A tryptophan lies amid a patch of helical surface on the DUF2605 domain-containing protein from Cyanobacteriota, in the company of other aromatic residues, two aspartates and several arginines. This patch was the target site for a nanobody whose variants were compared one after another. All effects on binding described here were predicted by computation, as were the structures, and none was measured.

Target sequence: MPPDHPDNEADTQATLLAQVLSPLLDDFQYWFQRSLTLLEAGPLQGTSAEDQAKLLTRVQQAMAETQTAASLLAVTDGQVGVDPAQVMHWHALVAECWVVARRHRSLSS

Starting nanobody: QLQLVESGGGLVQAGGSMRLSCAASRNIRHFAVGWHRQAPGKQRELVAKIVFGRIYYADSVKGRFTISRDNTKNTVYLQMNSLKVEDTAVYYCAAYDPMYDDLYWGQGTQVTVSS

Modelled complex:
């Protein structure tokens, strides 16, 4: 005799995961896009051209990663999550971009 | 620039409830937002904030106050329940753009809690 259908529990867990992760991924994409716009606008004060190019490449890669994660979350209805270590790396990269942005504005005044 | 305008303050009896609103002049969807308050003769103190999707409350208001935001209206709210006389203060809305370390303040709204 089969038990009740507990699909509400599985759907609830996936829905809660999507409710937490979707806004987080949206935030990362926003900050990476603002950073890309800055990094592509021209030479930054206080950052060498080599370091700027390396940072640009890292942000482009992170943007692609967040877009892939968002797509997987959407097409799997929240069944696929994101590795916490990856979230930590994105967070650190956003912080690096903010340091670079603040330095540039401070020196360009 | 960014303009923040608080509303919803006034006089309320202890035990009562009040909701403050903070309207932003442009999109602050991804900014850190918060409420601070300053009682007469005291320093401005944090009440509640939303930073990178996480919500934080001062211990003195935890369980009684709720911060929220409506990004379609560029508005931040503070729902204050079980108000106490010690909640009397000018309440300020704040928004923060972490990319450039830009902190914006509203003009404040008075909340007075009478016993």
């Amino acid at each position: 005799m089969p038990p009740d259908h507990p699909d509400n529990e599985a759907d609830t867990q996936a829905t809660l995961l999507a409710q937490v992760l979707s806004p987080l991924l949206d935030d990362f994409q926003y900050w990476f896009q603002r950073s890309l716009t800055l990094l592509e606008a021209g030479p930054l004060q206080g950052t060498s051209a080599e370091d700027q190019a390396k940072l640009l490449t890292r942000v482009q890669q992170a943007m692609a990663e967040t877009q892939t994660a968002a797509s997987l979350l959407a097409v799997t209805d929240g069944q696929v999550g994101v590795d916490p270590a990856q979230v930590m790396h994105w967070h650190a990269l956003v912080a690096e971009c903010w340091v670079v942005a603040r330095r540039h504005r401070s020196l360009s005044s | 620039q960014l303009q923040l305008v608080e509303s919803g303050g006034g006089l309320v009896q202890a035990g009562g409830s009040m909701r403050l609103s903070c309207a932003a002049s442009r999109n602050i969807r991804h900014f850190a937002v918060g409420w601070h308050r300053q009682a007469p003769g005291k320093q401005r103190e944090l009440v509640a904030k939303i930073v990178f999707g996480r919500i934080y409350y001062a211990d003195s208001v935890k369980g009684r106050f709720t911060i929220s935001r409506d990004n379609t209206k560029n508005t931040v709210y503070l729902q204050m329940n079980s108000l106490k006389v010690e909640d009397t203060a000018v309440y300020y809305c704040a928004a923060y753009d972490p990319m450039y370390d830009d902190l914006y303040w509203g003009q404040g709204t008075q909340v007075t809690v009478s016993s």

Residues are numbered sequentially along each chain, without an antibody numbering scheme. At the start, Arg29 and His30 of the nanobody's CDR1 loop met the target's aspartates, while Phe52 of CDR2 rested against target Leu24, Phe28 and His91. In CDR3, Pro98 and Met99 covered the target's central tryptophan, Trp31, and its Trp98. Each candidate was made from, and compared with, the best design so far, called the parent sequence.

The mutation D97W, in CDR3, left predicted affinity about the same. Asp97 had formed a salt bridge with target Arg34, whereas the tryptophan lay against target Tyr30, Trp31 and Arg34. Binder Asp101 gained a salt bridge, but CDR1 lost contacts with the target's aspartates, so gains and losses may have cancelled.

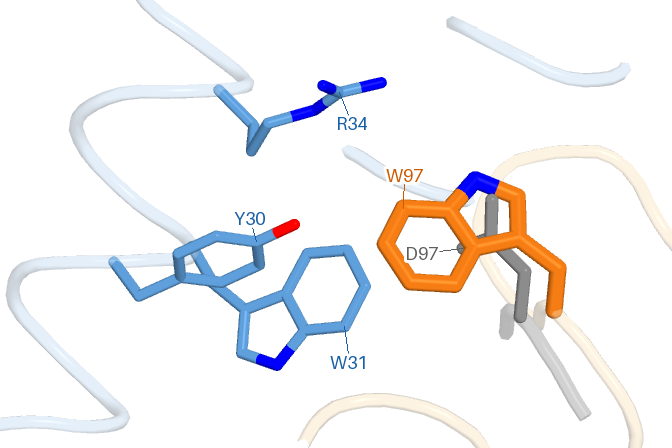
D97W beside target Tyr30, Trp31 and Arg34, with the old side chain gray, the new one orange and target residues blue. The close-ups each come from a single predicted structure, whose polar contacts are dashed; the text goes by what most predictions agree on, which may be fewer bonds.

Y100F, also in CDR3, had a neutral predicted effect. Without its hydroxyl, the ring still touched target Ala101 and Arg105, although the backbone hydrogen bond to Arg105 disappeared. The starting design remained the parent sequence.

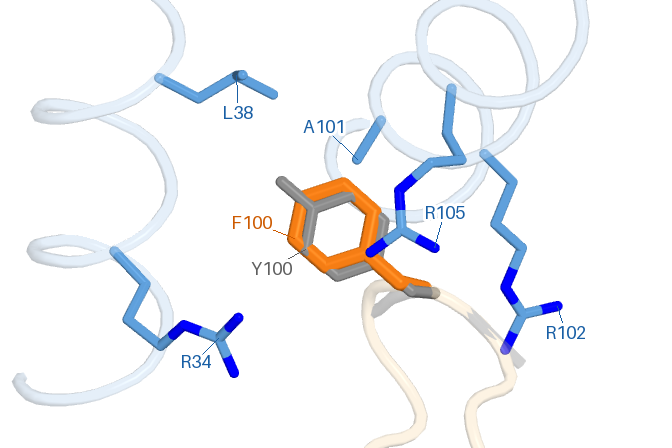
Y100F near target Ala101, Arg102 and Arg105.

With Y100T, predicted affinity was higher. Threonine gave up the ring's packing but kept the backbone hydrogen bond to target Arg105. Elsewhere, binder Arg29 switched its salt bridge from target Asp26 to Asp27 and bonded to the backbone of target Pro23, while binder Val51 reached target Trp98. A smaller residue may have let the loops settle differently. This candidate became the parent sequence.

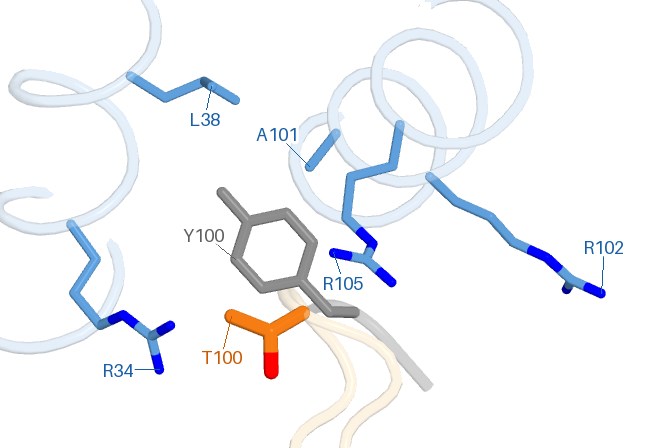
Y100T near target Ala101, Arg102 and Arg105.

The predicted effect of the CDR3 pair M99E/T100V was strongly negative. Met99 had contacted target Trp31, Arg34, Ser35, Trp98 and Ala101; glutamate managed only packing on Trp31 and a salt bridge to Arg34. Val100 touched target Arg105 without the backbone hydrogen bond. Placing a charge on a largely nonpolar surface was a plausible cost, though neither mutation was tested alone.

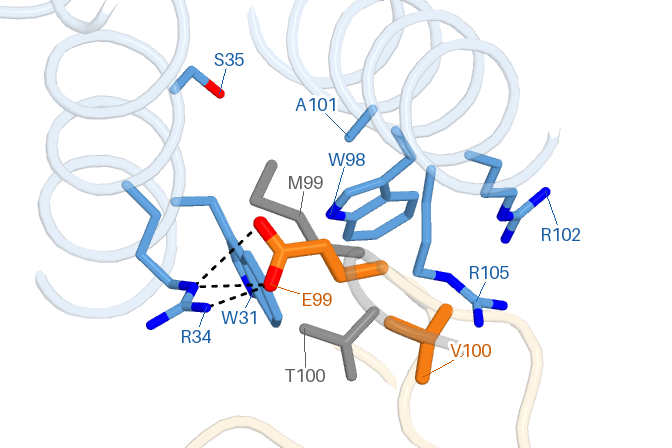
M99E/T100V with target Trp31, Arg34, Trp98 and Arg105.

M99F/T100D made little difference to predicted affinity. Phe99 preserved the methionine's contacts and added target Leu38, and Asp100 kept the backbone hydrogen bond while forming salt bridges with target Arg34 and Arg105. The contacts did not explain why no benefit followed, and the parent sequence was retained.

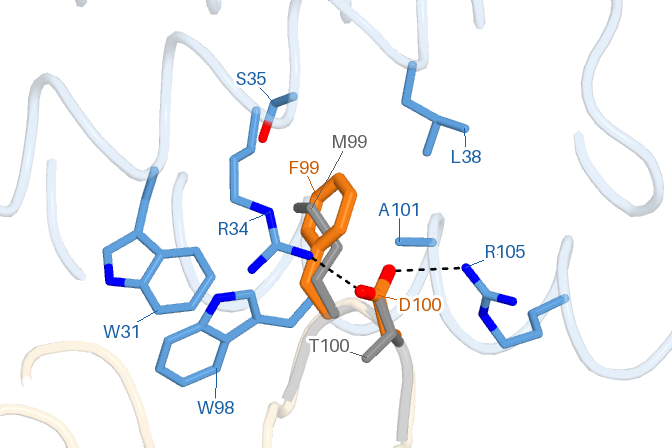
M99F/T100D with target Trp31, Arg34, Leu38 and Arg105.

In CDR1, H30V gave much lower predicted affinity. His30 had made a hydrogen bond to target Asp27 and nestled against Asp27, Tyr30 and Trp31. Valine offers neither a flat ring nor a polar group, which may have mattered, but this candidate could not be placed reliably on the target.

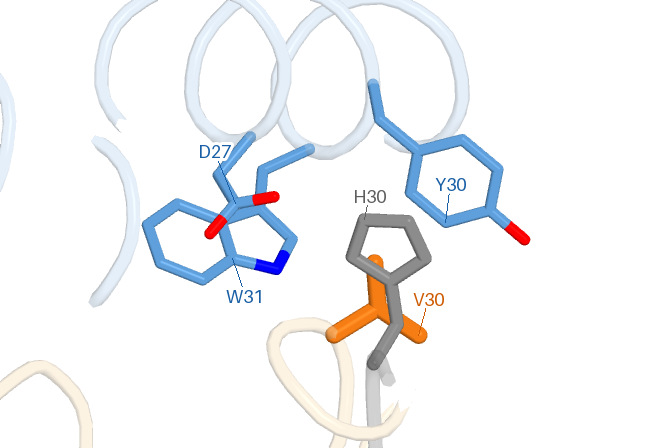
H30V beside target Asp27, Tyr30 and Trp31.

For H30F, too, the predicted effect was strongly negative. Phenylalanine supplies a ring but cannot reproduce the histidine's hydrogen bond to target Asp27. This parent sequence may have depended on that bond, although the modelled complex was too uncertain to show what the new ring did.

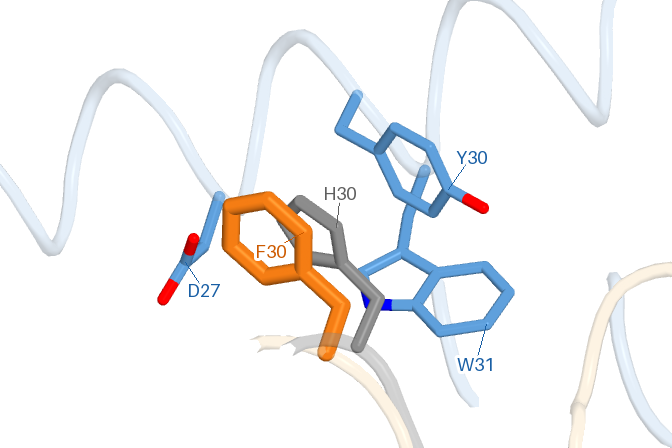
H30F overlaid on the parent sequence's pose, with target Asp27, Tyr30 and Trp31.

F52L/D101G, spanning CDR2 and CDR3, had a positive predicted effect. Leu52 occupied the same mostly hydrophobic surface as the phenylalanine, formed by target Asp27, Phe28, Trp31, His91, Val94 and Trp98, and binder position 101 only grazed the target before and after. Binder Arg54 now met target His91, and binder Met99 traded some packing for a backbone hydrogen bond to target Arg105. Either a better-fitting leucine or a more flexible CDR3 could have been responsible. Both mutations were carried forward.

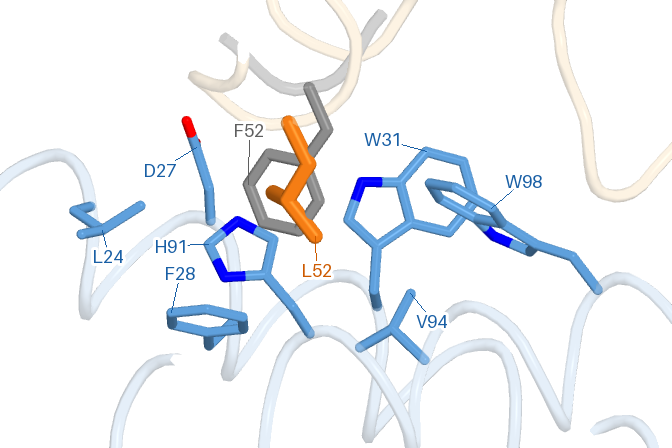
F52L among target Phe28, Trp31, His91, Val94 and Trp98.

Predicted affinity was essentially unchanged by R54L in CDR2, and arginine was kept. Leucine leaned on target His91 as arginine had, suggesting that this contact used the side chain's hydrocarbon portion more than its charge.

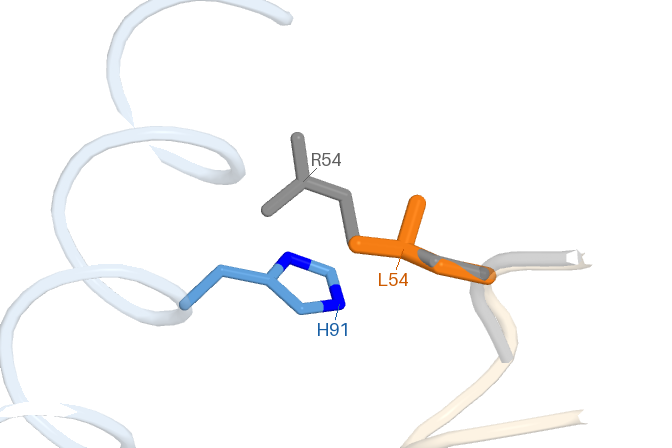
R54L next to target His91.

R54G led to lower predicted affinity. Glycine made no lasting contact with the target, and nearby binder Leu52 lost its packing against target Asp27 and Trp31. Together with the leucine result, this suggested that a side chain at position 54 both covered target His91 and helped to position CDR2.

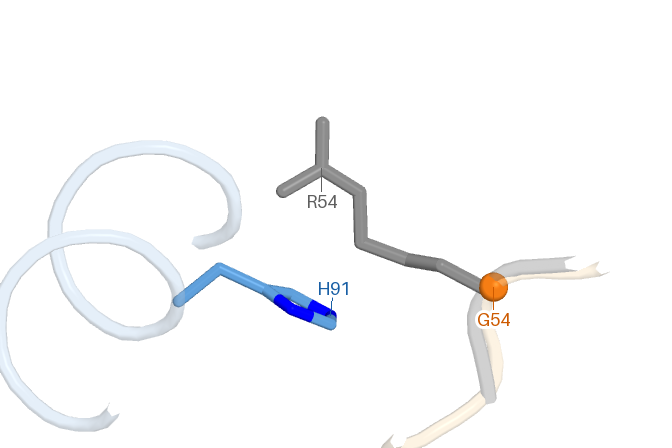
R54G next to target His91.

The candidate R54Y/P98T had far lower predicted affinity. In the parent sequence, Arg54 touched target His91, and Pro98 lay against target Trp31 and Trp98 with its backbone bonded to Arg105. Proline stiffens a loop and packs well against aromatic faces, so its loss was a possible cause. However, no dependable arrangement of the complex emerged, and the tyrosine could also have contributed.

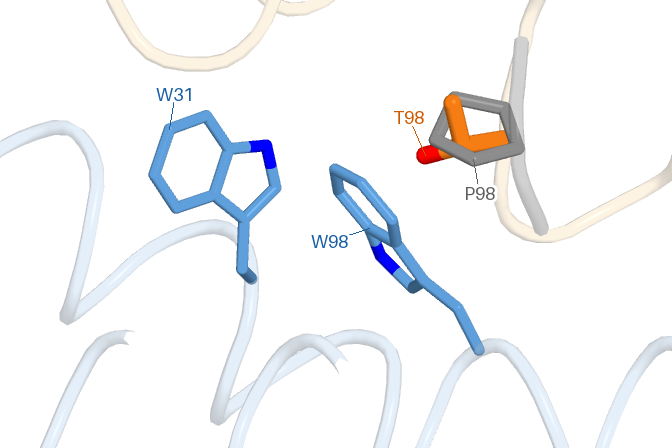
P98T with target Trp31 and Trp98.

G101N, in CDR3, was neutral in its predicted effect and was not kept. Glycine had merely brushed target Arg105, whereas asparagine rested on Arg102. Binder Met99 gained packing and binder Pro98 a backbone hydrogen bond, but Met99 lost its own bond to target Arg105, perhaps making an even exchange.

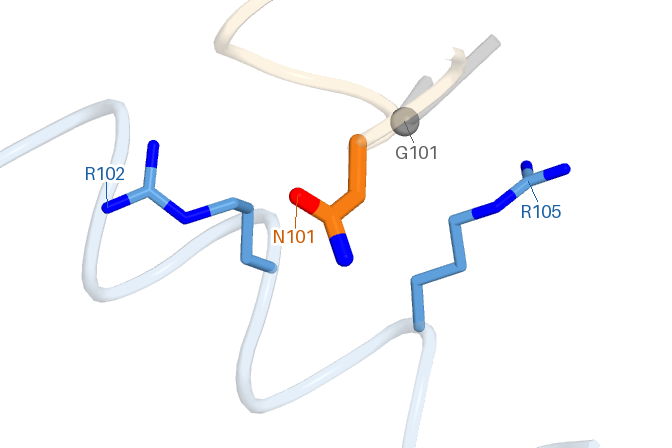
G101N near target Arg102 and Arg105.

Combining CDR1 and CDR3 mutations in R29K/P98Y produced a large negative predicted effect. Lys29 paired with target Asp26, replacing the arginine's links to Asp27 and the Pro23 backbone. Tyr98 still touched target Trp98 but lost Trp31 and the backbone hydrogen bond to Arg105. Both candidates lacking Pro98 had thus fared poorly, which implicated the proline without isolating it.

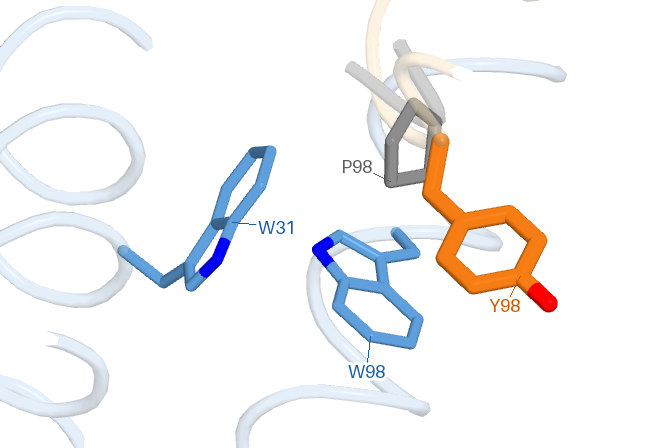
P98Y with target Trp31 and Trp98.

Predicted affinity was higher with M99W. In this parent sequence, the methionine side chain touched only target Trp31 and Arg34; tryptophan extended to Ser35, Leu38 and Ala101 as well. Binder Leu52 also reached target Leu24, and the backbone of binder Pro98 bonded to target Arg102. The broad indole's coverage apparently outweighed the loss of backbone hydrogen bonds to target Arg105 and of binder Asp97's salt bridge. Trp99 joined the parent sequence.

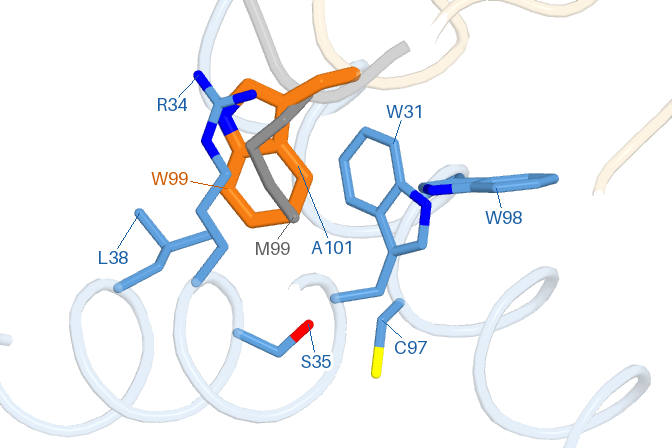
M99W against target Trp31, Arg34, Ser35, Leu38 and Ala101.

Further along CDR3, G101W/D102E had a negative predicted effect. Both original residues had been at the fringe of the interface. Trp101 now lay on target Arg102 and Glu102 found no stable partner, while binder Leu52 and Thr100 lost contact with target Leu24 and Arg105, respectively. Added bulk at the edge may have disturbed the fit elsewhere.

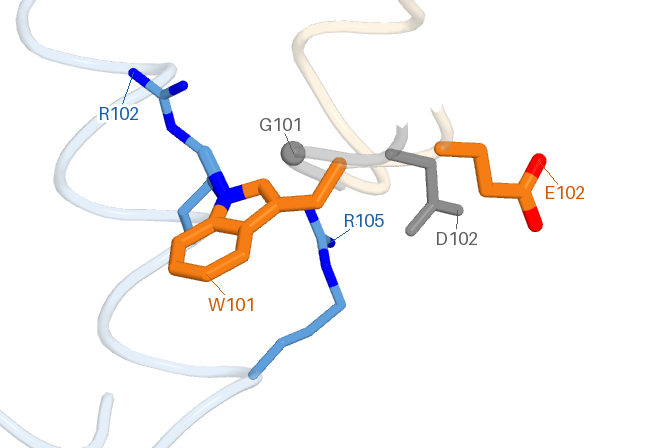
G101W/D102E near target Arg102 and Arg105.

H30F, applied to the current parent sequence, left predicted affinity about level. Phenylalanine packed against target Asp27, Tyr30 and Trp31 without the histidine's hydrogen bond. The same mutation had been very costly before F52L, D101G and M99W were present, so a better-anchored interface may have made that bond dispensable. His30 was retained.

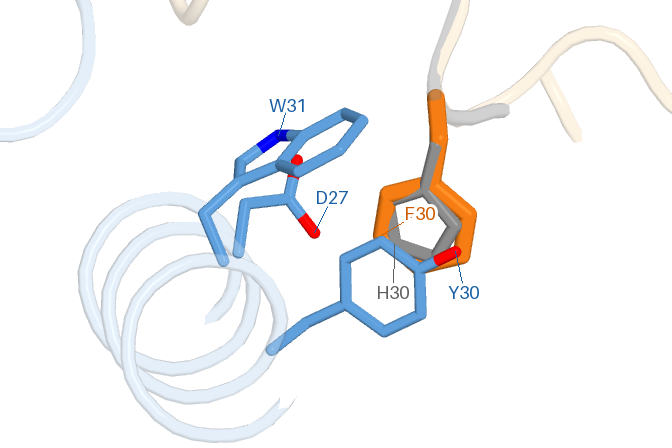
H30F beside target Asp27, Tyr30 and Trp31.

With L52F/G101R, predicted affinity was much lower. Phe52 reached the same target residues as leucine but lost a backbone hydrogen bond to His91, and binder Val51 parted from target Trp98. Arg101 brought its positive charge close to target Arg102. Crowding in CDR2, repulsion in CDR3, or both could have accounted for the result.

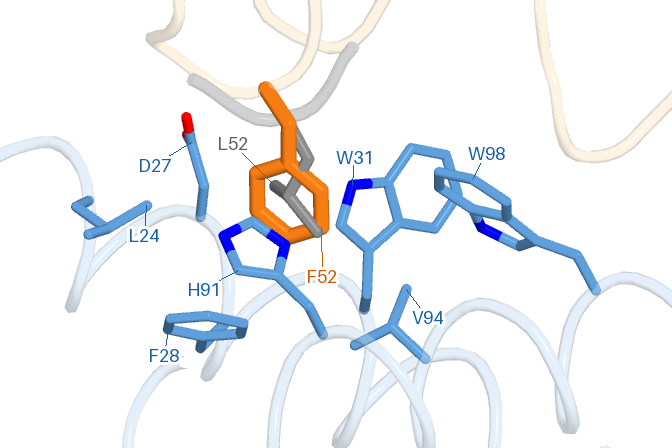
L52F among target Phe28, Trp31, His91, Val94 and Trp98.

The predicted effect of H30G/L52M was strongly negative. Gly30 made a backbone hydrogen bond to target Trp31 but offered nothing like the histidine's ring packing or its bond to Asp27. Met52 lost target Leu24 and the backbone hydrogen bond to His91. Removing the ring was a likely contributor, given the valine result, but the two mutations were not separated.

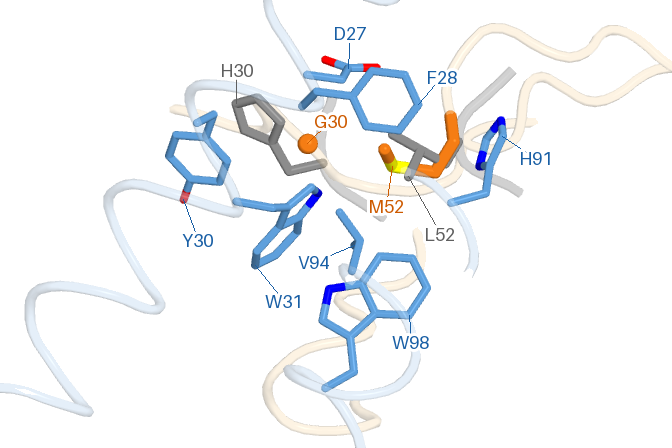
H30G/L52M with target Asp27, Tyr30, Trp31 and His91.

The best design overall was F52L/M99W/Y100T/D101G, which had a confidently modelled interface and far higher predicted affinity than the starting nanobody.

Final sequence: QLQLVESGGGLVQAGGSMRLSCAASRNIRHFAVGWHRQAPGKQRELVAKIVLGRIYYADSVKGRFTISRDNTKNTVYLQMNSLKVEDTAVYYCAAYDPWTGDLYWGQGTQVTVSS

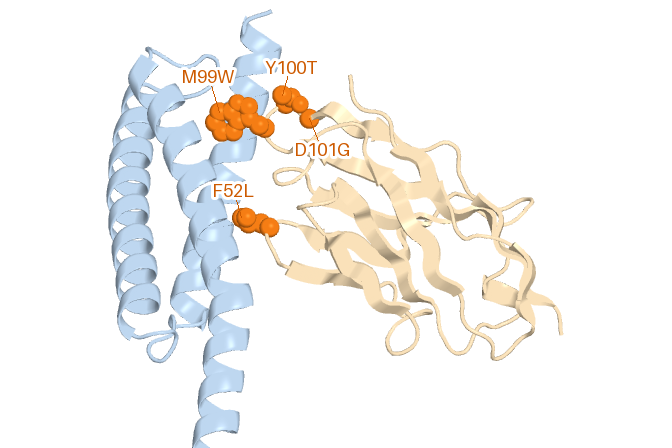
The final complex, with the target pale blue, the binder pale orange and side chains that differ from the start as orange spheres.

For this target, the predictions favored a binder that covered the nonpolar surface around target Trp31 and Trp98. On the binder, that meant leucine at 52 supported by Val51, proline at 98 and a broad tryptophan ring at 99, although positions 52 and 98 were varied only in pairs of mutations. Around this core, they favored a ring at 30, with histidine the safer choice, and Arg29 paired with target Asp27. Binder position 54 needed a side chain long enough to reach target His91, and at 100 a small polar threonine was preferred to an aromatic ring. The predictions argued against valine at 30 and glycine at 54 and, less directly, against replacing Pro98, putting a charge at 99, or adding a bulky or positive side chain in place of Gly101.